Mutations in a minibinder against an Acidimicrobiia cytochrome c domain-containing protein

The starting design was an 86-residue helical minibinder, modelled against a cytochrome c domain-containing protein from an Acidimicrobiia bacterium. All structures and outcomes here were computed, and experiments might show something different.

Target sequence: MMRTARGLMMALLIGLTACSTSASPDVTKARDPASVEAGSVLYDANCARCHGADLAGGRGQSGGIAPSLVAKVGSDDGVLIEIVKRGAGLGMPAFATQLAESEIASIIDYVRRVQADQLEE

Starting binder: QPSPSRRRYMKALQELKENRPELKGRYEEIIEKDPEARRLIDAWEEAFDNLDKVSLEELEELEDAEQEYIGDKLEELFEEYEAENQ

The predicted pose of the binder on its target:
Amino acid sequence: MMRTARGLMMALLIGLTACSTSASPDVTKARDPASVEAGSVLYDANCARCHGADLAGGRGQSGGIAPSLVAKVGSDDGVLIEIVKRGAGLGMPAFATQLAESEIASIIDYVRRVQADQLEE
Amino acid sequence: QPSPSRRRYMKALQELKENRPELKGRYEEIIEKDPEARRLIDAWEEAFDNLDKVSLEELEELEDAEQEYIGDKLEELFEEYEAENQ
């Protein structure tokens, strides 16, 4: 009658290993629909060429990789906004002189909407 | 404010694009095949994929390293090209 204790221990171990990396709470934070809509337009105009219309990633400006944005769930909004402002690596240009911070924030609102939609499936 | 490495790299890249477009293939070989360039780019890409565990300062240090190396390689390429065509 000692076999039932093993099932509980395995469930506990599986649960502990699943928590090592988690999405930022910003992924599911409520977003203003008007900001999301403005962000989708700005994304198409400024970002989709490299990151894809589906946010799945692609080729960067100078031959590097433009990463999947739907996979960027671990970083907070502030980190993502700063990266868009200053540029990244060899291939992502800085946008701080071309886009206002509110416009960059709207792009992030749109990205988060897409991320959240993928979690709901 | 861009780091010195970023300013040098961006200047070299602009020189390539505007004044030395025939060297684009050589730049692409550096990015794709130079072992040290690949090591530095791969390290940056790994850090960028793990921003929940890597600080922006750490990411910037890796960016500076790759941009310094690639900037140096571009400047060497320009010097070699000019010497060959003098």

The binder sat mainly on its third and fourth helices. Its Y9, I41 and E66 surrounded L90 in a target loop, W44 covered target A88 and G89, and E63 and Q67 hydrogen-bonded to the G89 backbone. Binder F48 and L56 met a target helix at I83. Salt bridges joined binder D49 to target K72, and binder E60 and E63 to target R86. Each mutant was compared with the parent sequence, the best design up to that point.

With Y9F+D49Q+E66Y, the interface was predicted to be far less stable, and no reliable pose emerged. Glutamine could not keep D49's salt bridge to target K72, while the other mutations removed a hydroxyl and added a ring beside target L90. Their effects could not be separated.

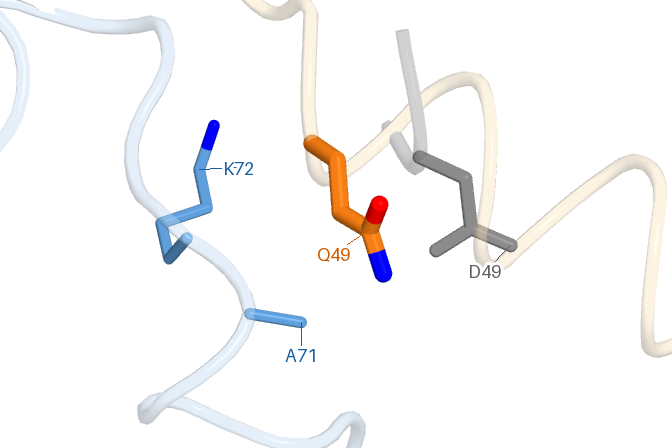
D49Q near target A71 and K72, with the old side chain gray, the new one orange and target residues blue. Each close-up shows one of several predicted models, with close polar atoms joined by dashes; the description keeps to bonds found in a majority of the models.

The binder bearing L51K+E66S was predicted to engage far less tightly than the parent, without settling into place. Loop residue L51 had grazed target S75, V79 and I83, a largely nonpolar patch that may resist a charge. Serine also left little side chain to cover target L90.

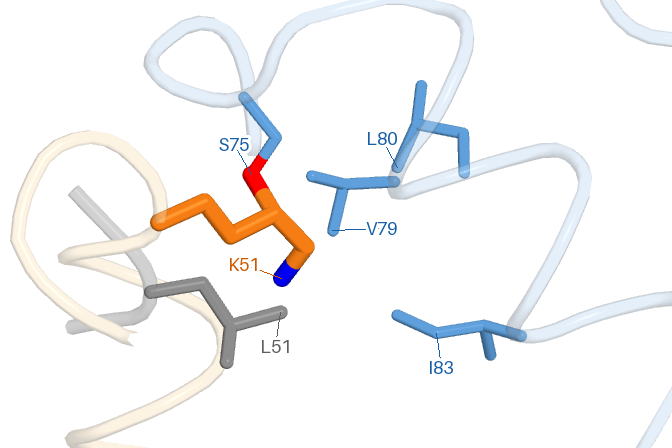
L51K beside target S75, V79, L80 and I83.

W44I+E66I was computed to be strongly destabilizing for binding, and its placement was uncertain. The old side chains had lain against the target's A88 to L90 stretch, and two shorter, branched isoleucines may have fitted it poorly.

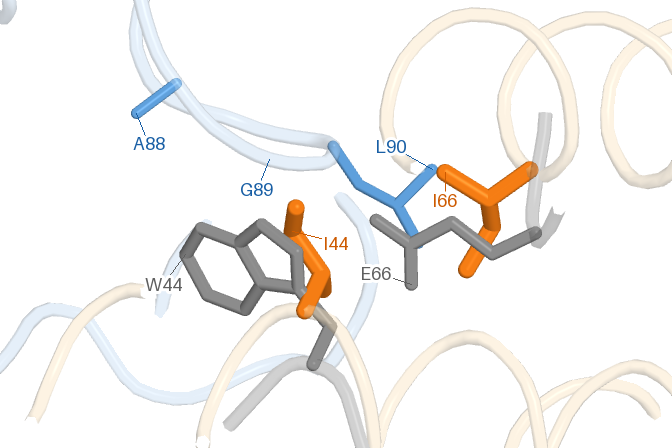
W44I and E66I at target A88, G89 and L90.

After F48M+Q67K, the modelled interface was far less stable and lacked a dependable pose. Binder F48 had rested against target P67, K72 and I83, and Q67 had bonded to the target G89 backbone. Losing the flat ring or replacing the amide with a charge could each have mattered.

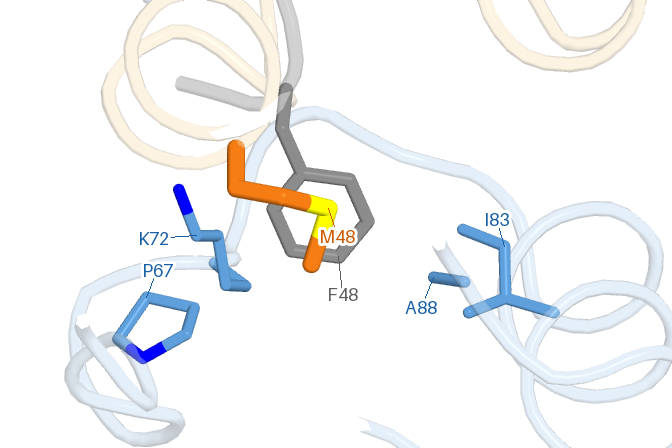
F48M among target P67, K72, I83 and A88.

The binder with E60F+E66M was predicted to engage more tightly and became the parent sequence. In helix 4, F60 traded a salt bridge for packing against target R86, and M66 covered target G89 as well as L90. Binder R6 also came against R86. Nonpolar packing plausibly suited this surface better than the glutamates, though neither mutation was tested alone.

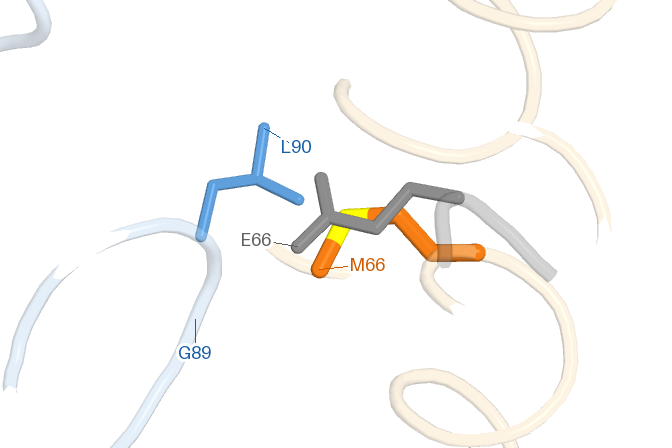
E66M against target G89 and L90.

R20Y+I70M was computed to be about neutral for binding, so the parent stayed. Binder position 20 had no lasting target contact either way. M70 leaned on target L90 as isoleucine had, and binder I31 joined it without evident benefit.

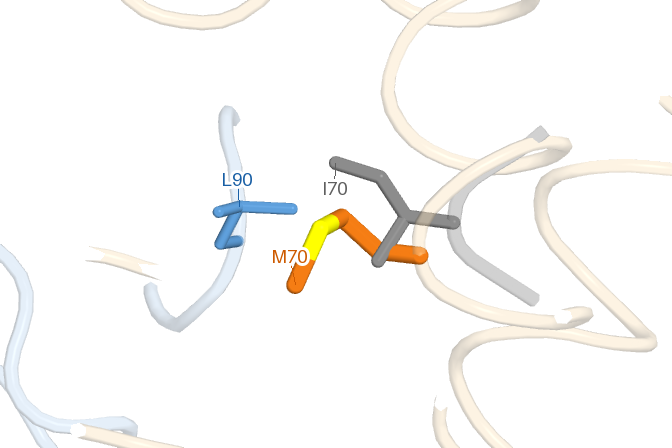
I70M beside target L90.

The interface after W44V+E63N+I70M was predicted to be less stable. V44 lost tryptophan's contact with target A88 and G89, and M70 only brushed target L90. N63 kept the bond to the target G89 backbone but gave up the R86 salt bridge. Binder L56 also left target I83, so the loss had no single clear source.

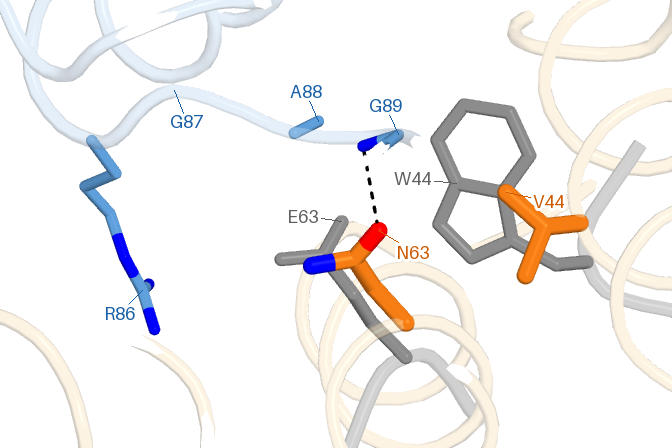
E63N and W44V along target R86 to G89.

The mutant W44F+F60E+M66Q was expected to bind far less tightly, and no convincing pose was found. It shrank the ring over target A88 and G89 and put polar side chains back against target R86 and L90, plausibly undoing the earlier gain in packing.

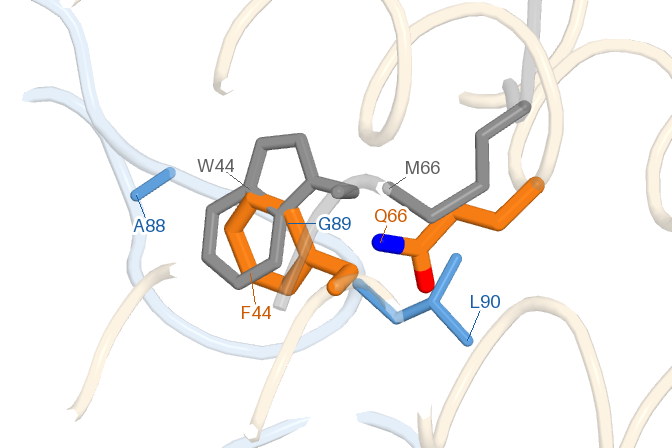
W44F and M66Q near target A88, G89 and L90.

E63N+Q67L+E68D was predicted to stabilize binding and was carried forward. N63 again kept only the G89 backbone bond of its polar contacts with the target. L67 gave up its own bond to G89, and D68 made no steady contact. Elsewhere, binder P2 reached target A94, while binder R6 stopped crowding the like-charged target R86, packed on A88 and bonded to the G89 backbone. That rearrangement may have explained the gain.

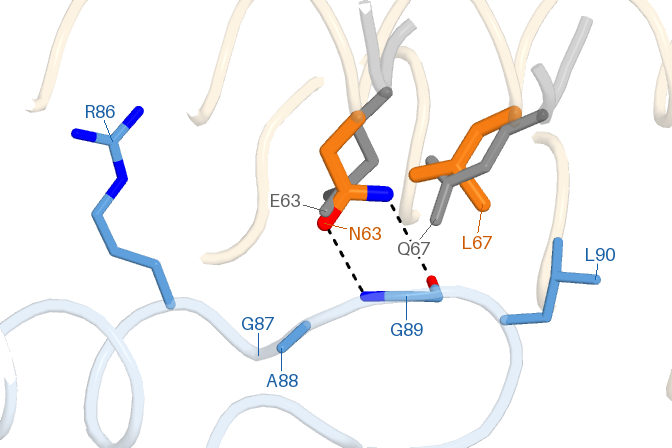
E63N and Q67L along target R86 to L90.

After L51I+L59Y+F60L, the computed interface was less stable. I51 exchanged target S75 for V79, and Y59 left target I83 to skim G87 to G89. F60 had spanned target E82, I83 and R86, whereas leucine reached only R86. With binder L56 also leaving V79, thinner coverage of the target helix was a likely cause.

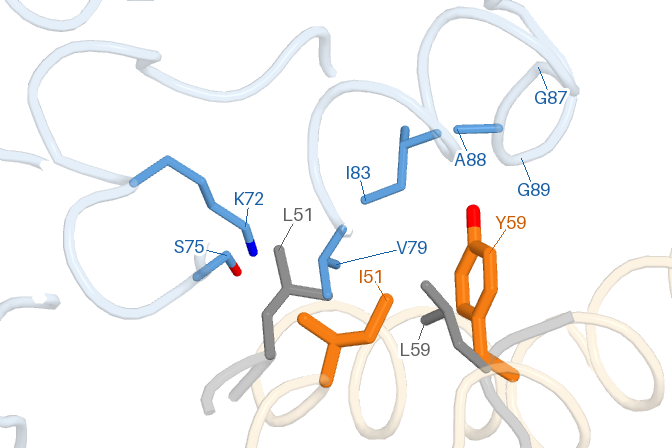
L51I and L59Y near target S75, V79, I83 and G87 to G89.

The binder bearing L51R+F60S+I70L was predicted to engage far less tightly and could not be placed reliably. Like the earlier lysine, R51 brought a charge toward target I83. Serine removed the ring from the target helix, and L70 reshaped the contact with target L90.

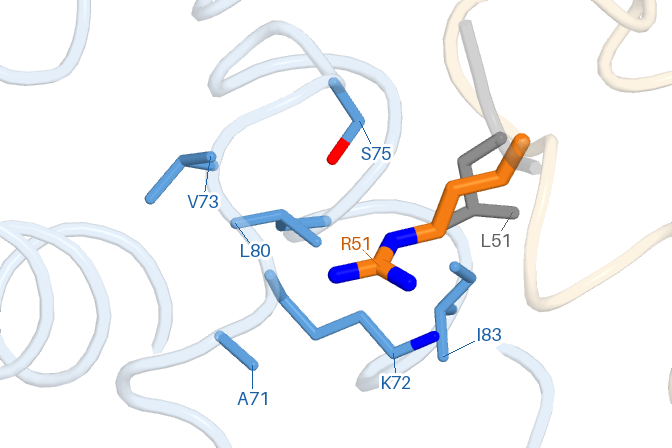
L51R laid onto the parent's pose, near target K72, S75, L80 and I83.

I41A+W44Y was computed to leave binding about unchanged and was not kept. A41 lost target L90, which binder I31 now touched. Y44 gave up target A88 but packed on G89 and bonded to its backbone, so losses and gains may have balanced.

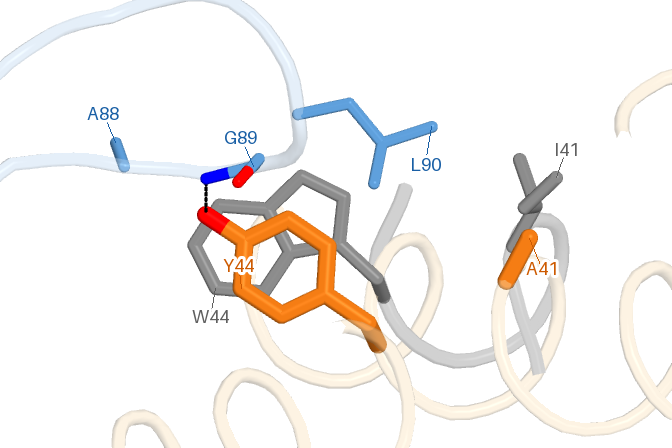
W44Y and I41A at target A88, G89 and L90.

The interface after R6M+D52Q was predicted to be less stable. In helix 1, R6 had bonded to the backbone of target R86, G89 and M92. Methionine kept the packing on G87 and A88 but could not donate hydrogen bonds, a plausible cost. Binder position 52 touched the target only lightly before and after.

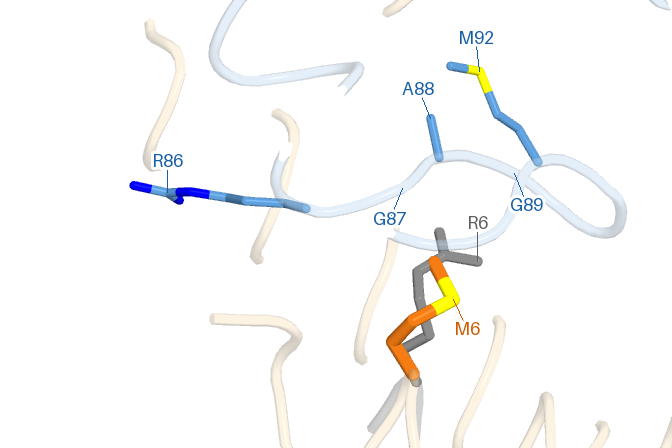
R6M beside target R86 to G89 and M92.

The mutant L56Y+N63F was expected to bind far less tightly, with no trustworthy pose. Binder L56 had fitted against target V79 and E82, where tyrosine may have been too bulky, and phenylalanine could not replace N63's bond to the target G89 backbone.

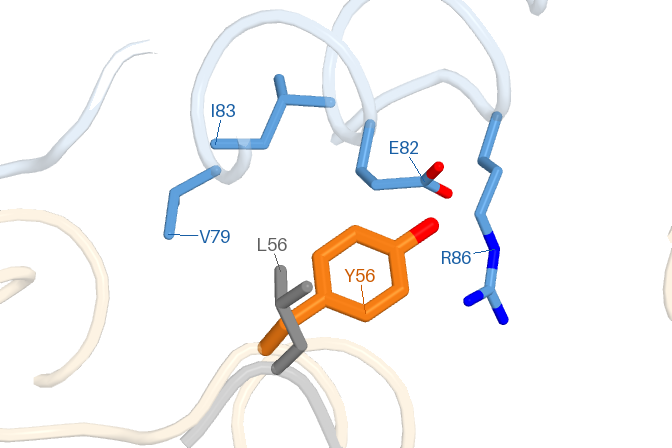
L56Y laid onto the parent's pose, near target V79, E82, I83 and R86.

L56H+F60K was predicted to be strongly destabilizing for binding and left the pose unresolved. Two nonpolar side chains on the target helix became polar, and K60 may also have been repelled by target R86.

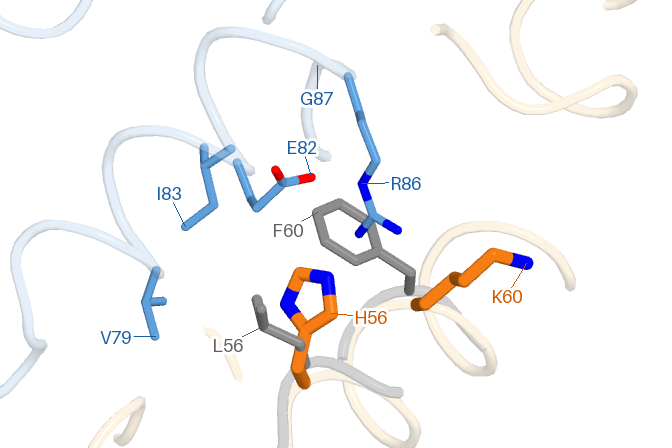
F60K and L56H facing target V79, E82, I83 and R86.

With W44V+L51A, the modelled interface was more stable, and this mutant became the parent sequence. Both smaller side chains only grazed the target, V44 at G89 and A51 at S75, V79 and I83. Binder F48 shifted its packing from target K72 to A88, and D52 settled against target S75 with a backbone hydrogen bond. Less bulk may have allowed this reseating. W44V had also appeared in a poorer mutant, so its value probably depended on context.

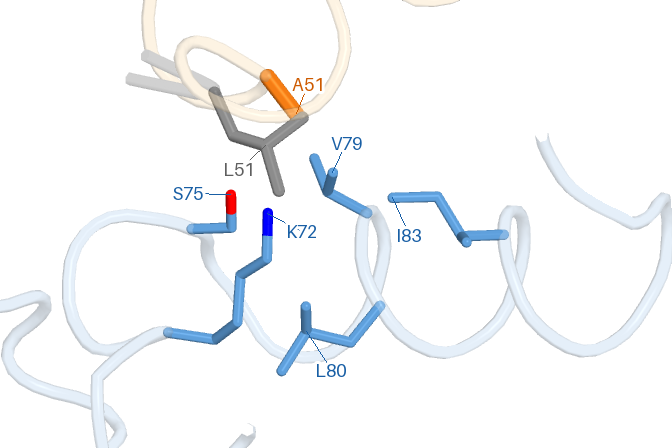
L51A near target K72, S75, V79 and I83.

The binder bearing R6K+D49N was predicted to engage less tightly. K6 kept only the bond to the target M92 backbone, losing those to R86 and G89 and the packing on G87 and A88. Binder position 49 barely reached target K72 either way. Together with R6M, this suggested that arginine's branched, multiple-donor tip mattered more than charge alone.

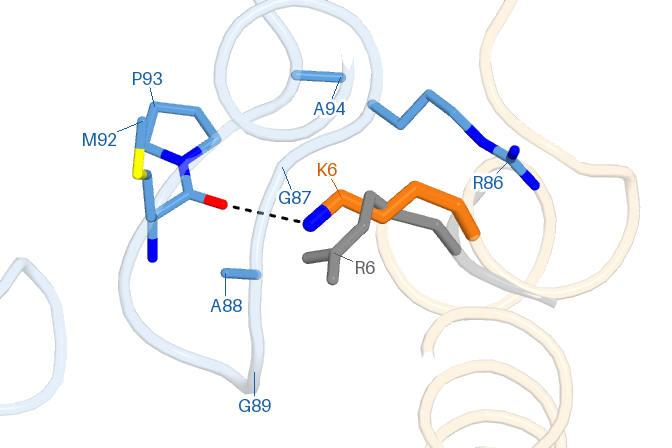
R6K beside target R86 to G89 and M92.

D52E+L67E was computed to be strongly destabilizing for binding. The longer E52 still touched target G74 but lost both the packing and the backbone bond at S75. E67 placed a charge near target G89 and no longer brushed L90, while binder I70 left L90 and P2 left A94. Both ends of the interface appeared to loosen.

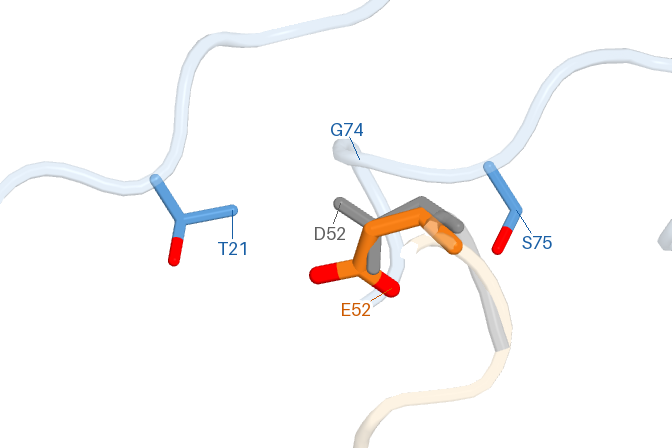
D52E near target T21, G74 and S75.

After L13S+Y27W+I41V, the interface was predicted to be about as stable as before, and the parent stayed. Binder positions 13 and 27 lost faint contacts around target S62, and V41 only skimmed target L90. These contacts seemed to contribute little.

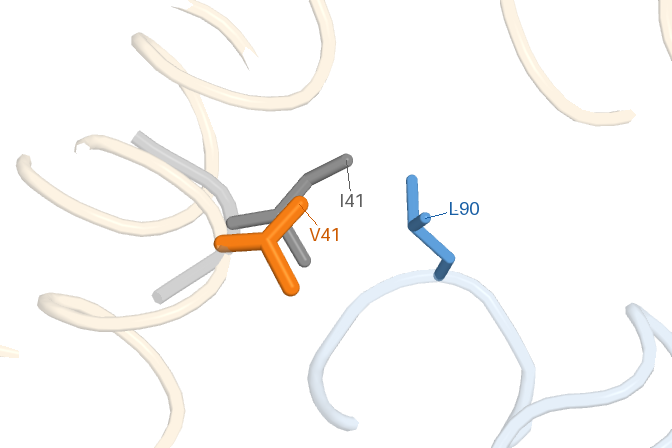
I41V beside target L90.

The best design overall carried W44V+L51A+E60F+E63N+E66M+Q67L+E68D. It was predicted to bind far better than the starting design, with a confidently modelled interface.

Final binder: QPSPSRRRYMKALQELKENRPELKGRYEEIIEKDPEARRLIDAVEEAFDNADKVSLEELFELNDAMLDYIGDKLEELFEEYEAENQ

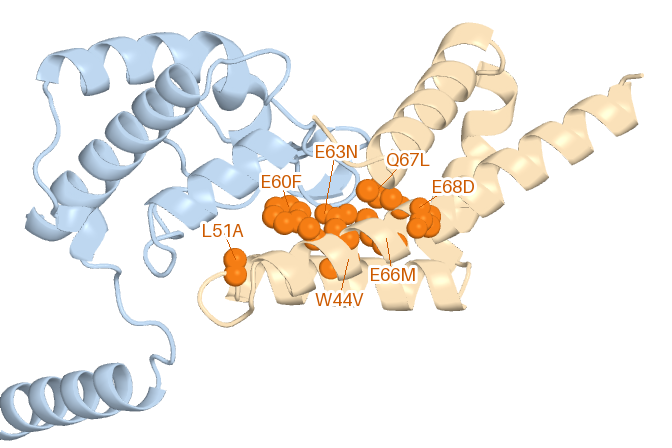
The final complex, with the target pale blue, the binder pale orange and the side chains that differ from the start as orange spheres.

The predictions favored a binder that paired the target's R86 to M92 backbone with hydrogen-bond donors, arginine at binder position 6 and asparagine at 63. They favored nonpolar cover for target G89 and L90 from binder M66, supported by Y9 and I70, while position 41 tolerated smaller residues. On the target helix from V79 to R86, they favored binder L56 and F60, with F48 bridging target I83 and A88. Small side chains at binder positions 44 and 51 did well together, with D52 seated against target G74 and S75.

The original salt bridges appeared dispensable. The predictions disfavored mutants with positive charge at binder position 51 or 60, larger rings at 56 or 63, acids at 67, or replacements for R6 or D52. Every mutant combined several mutations, so these single-position preferences remained inferences.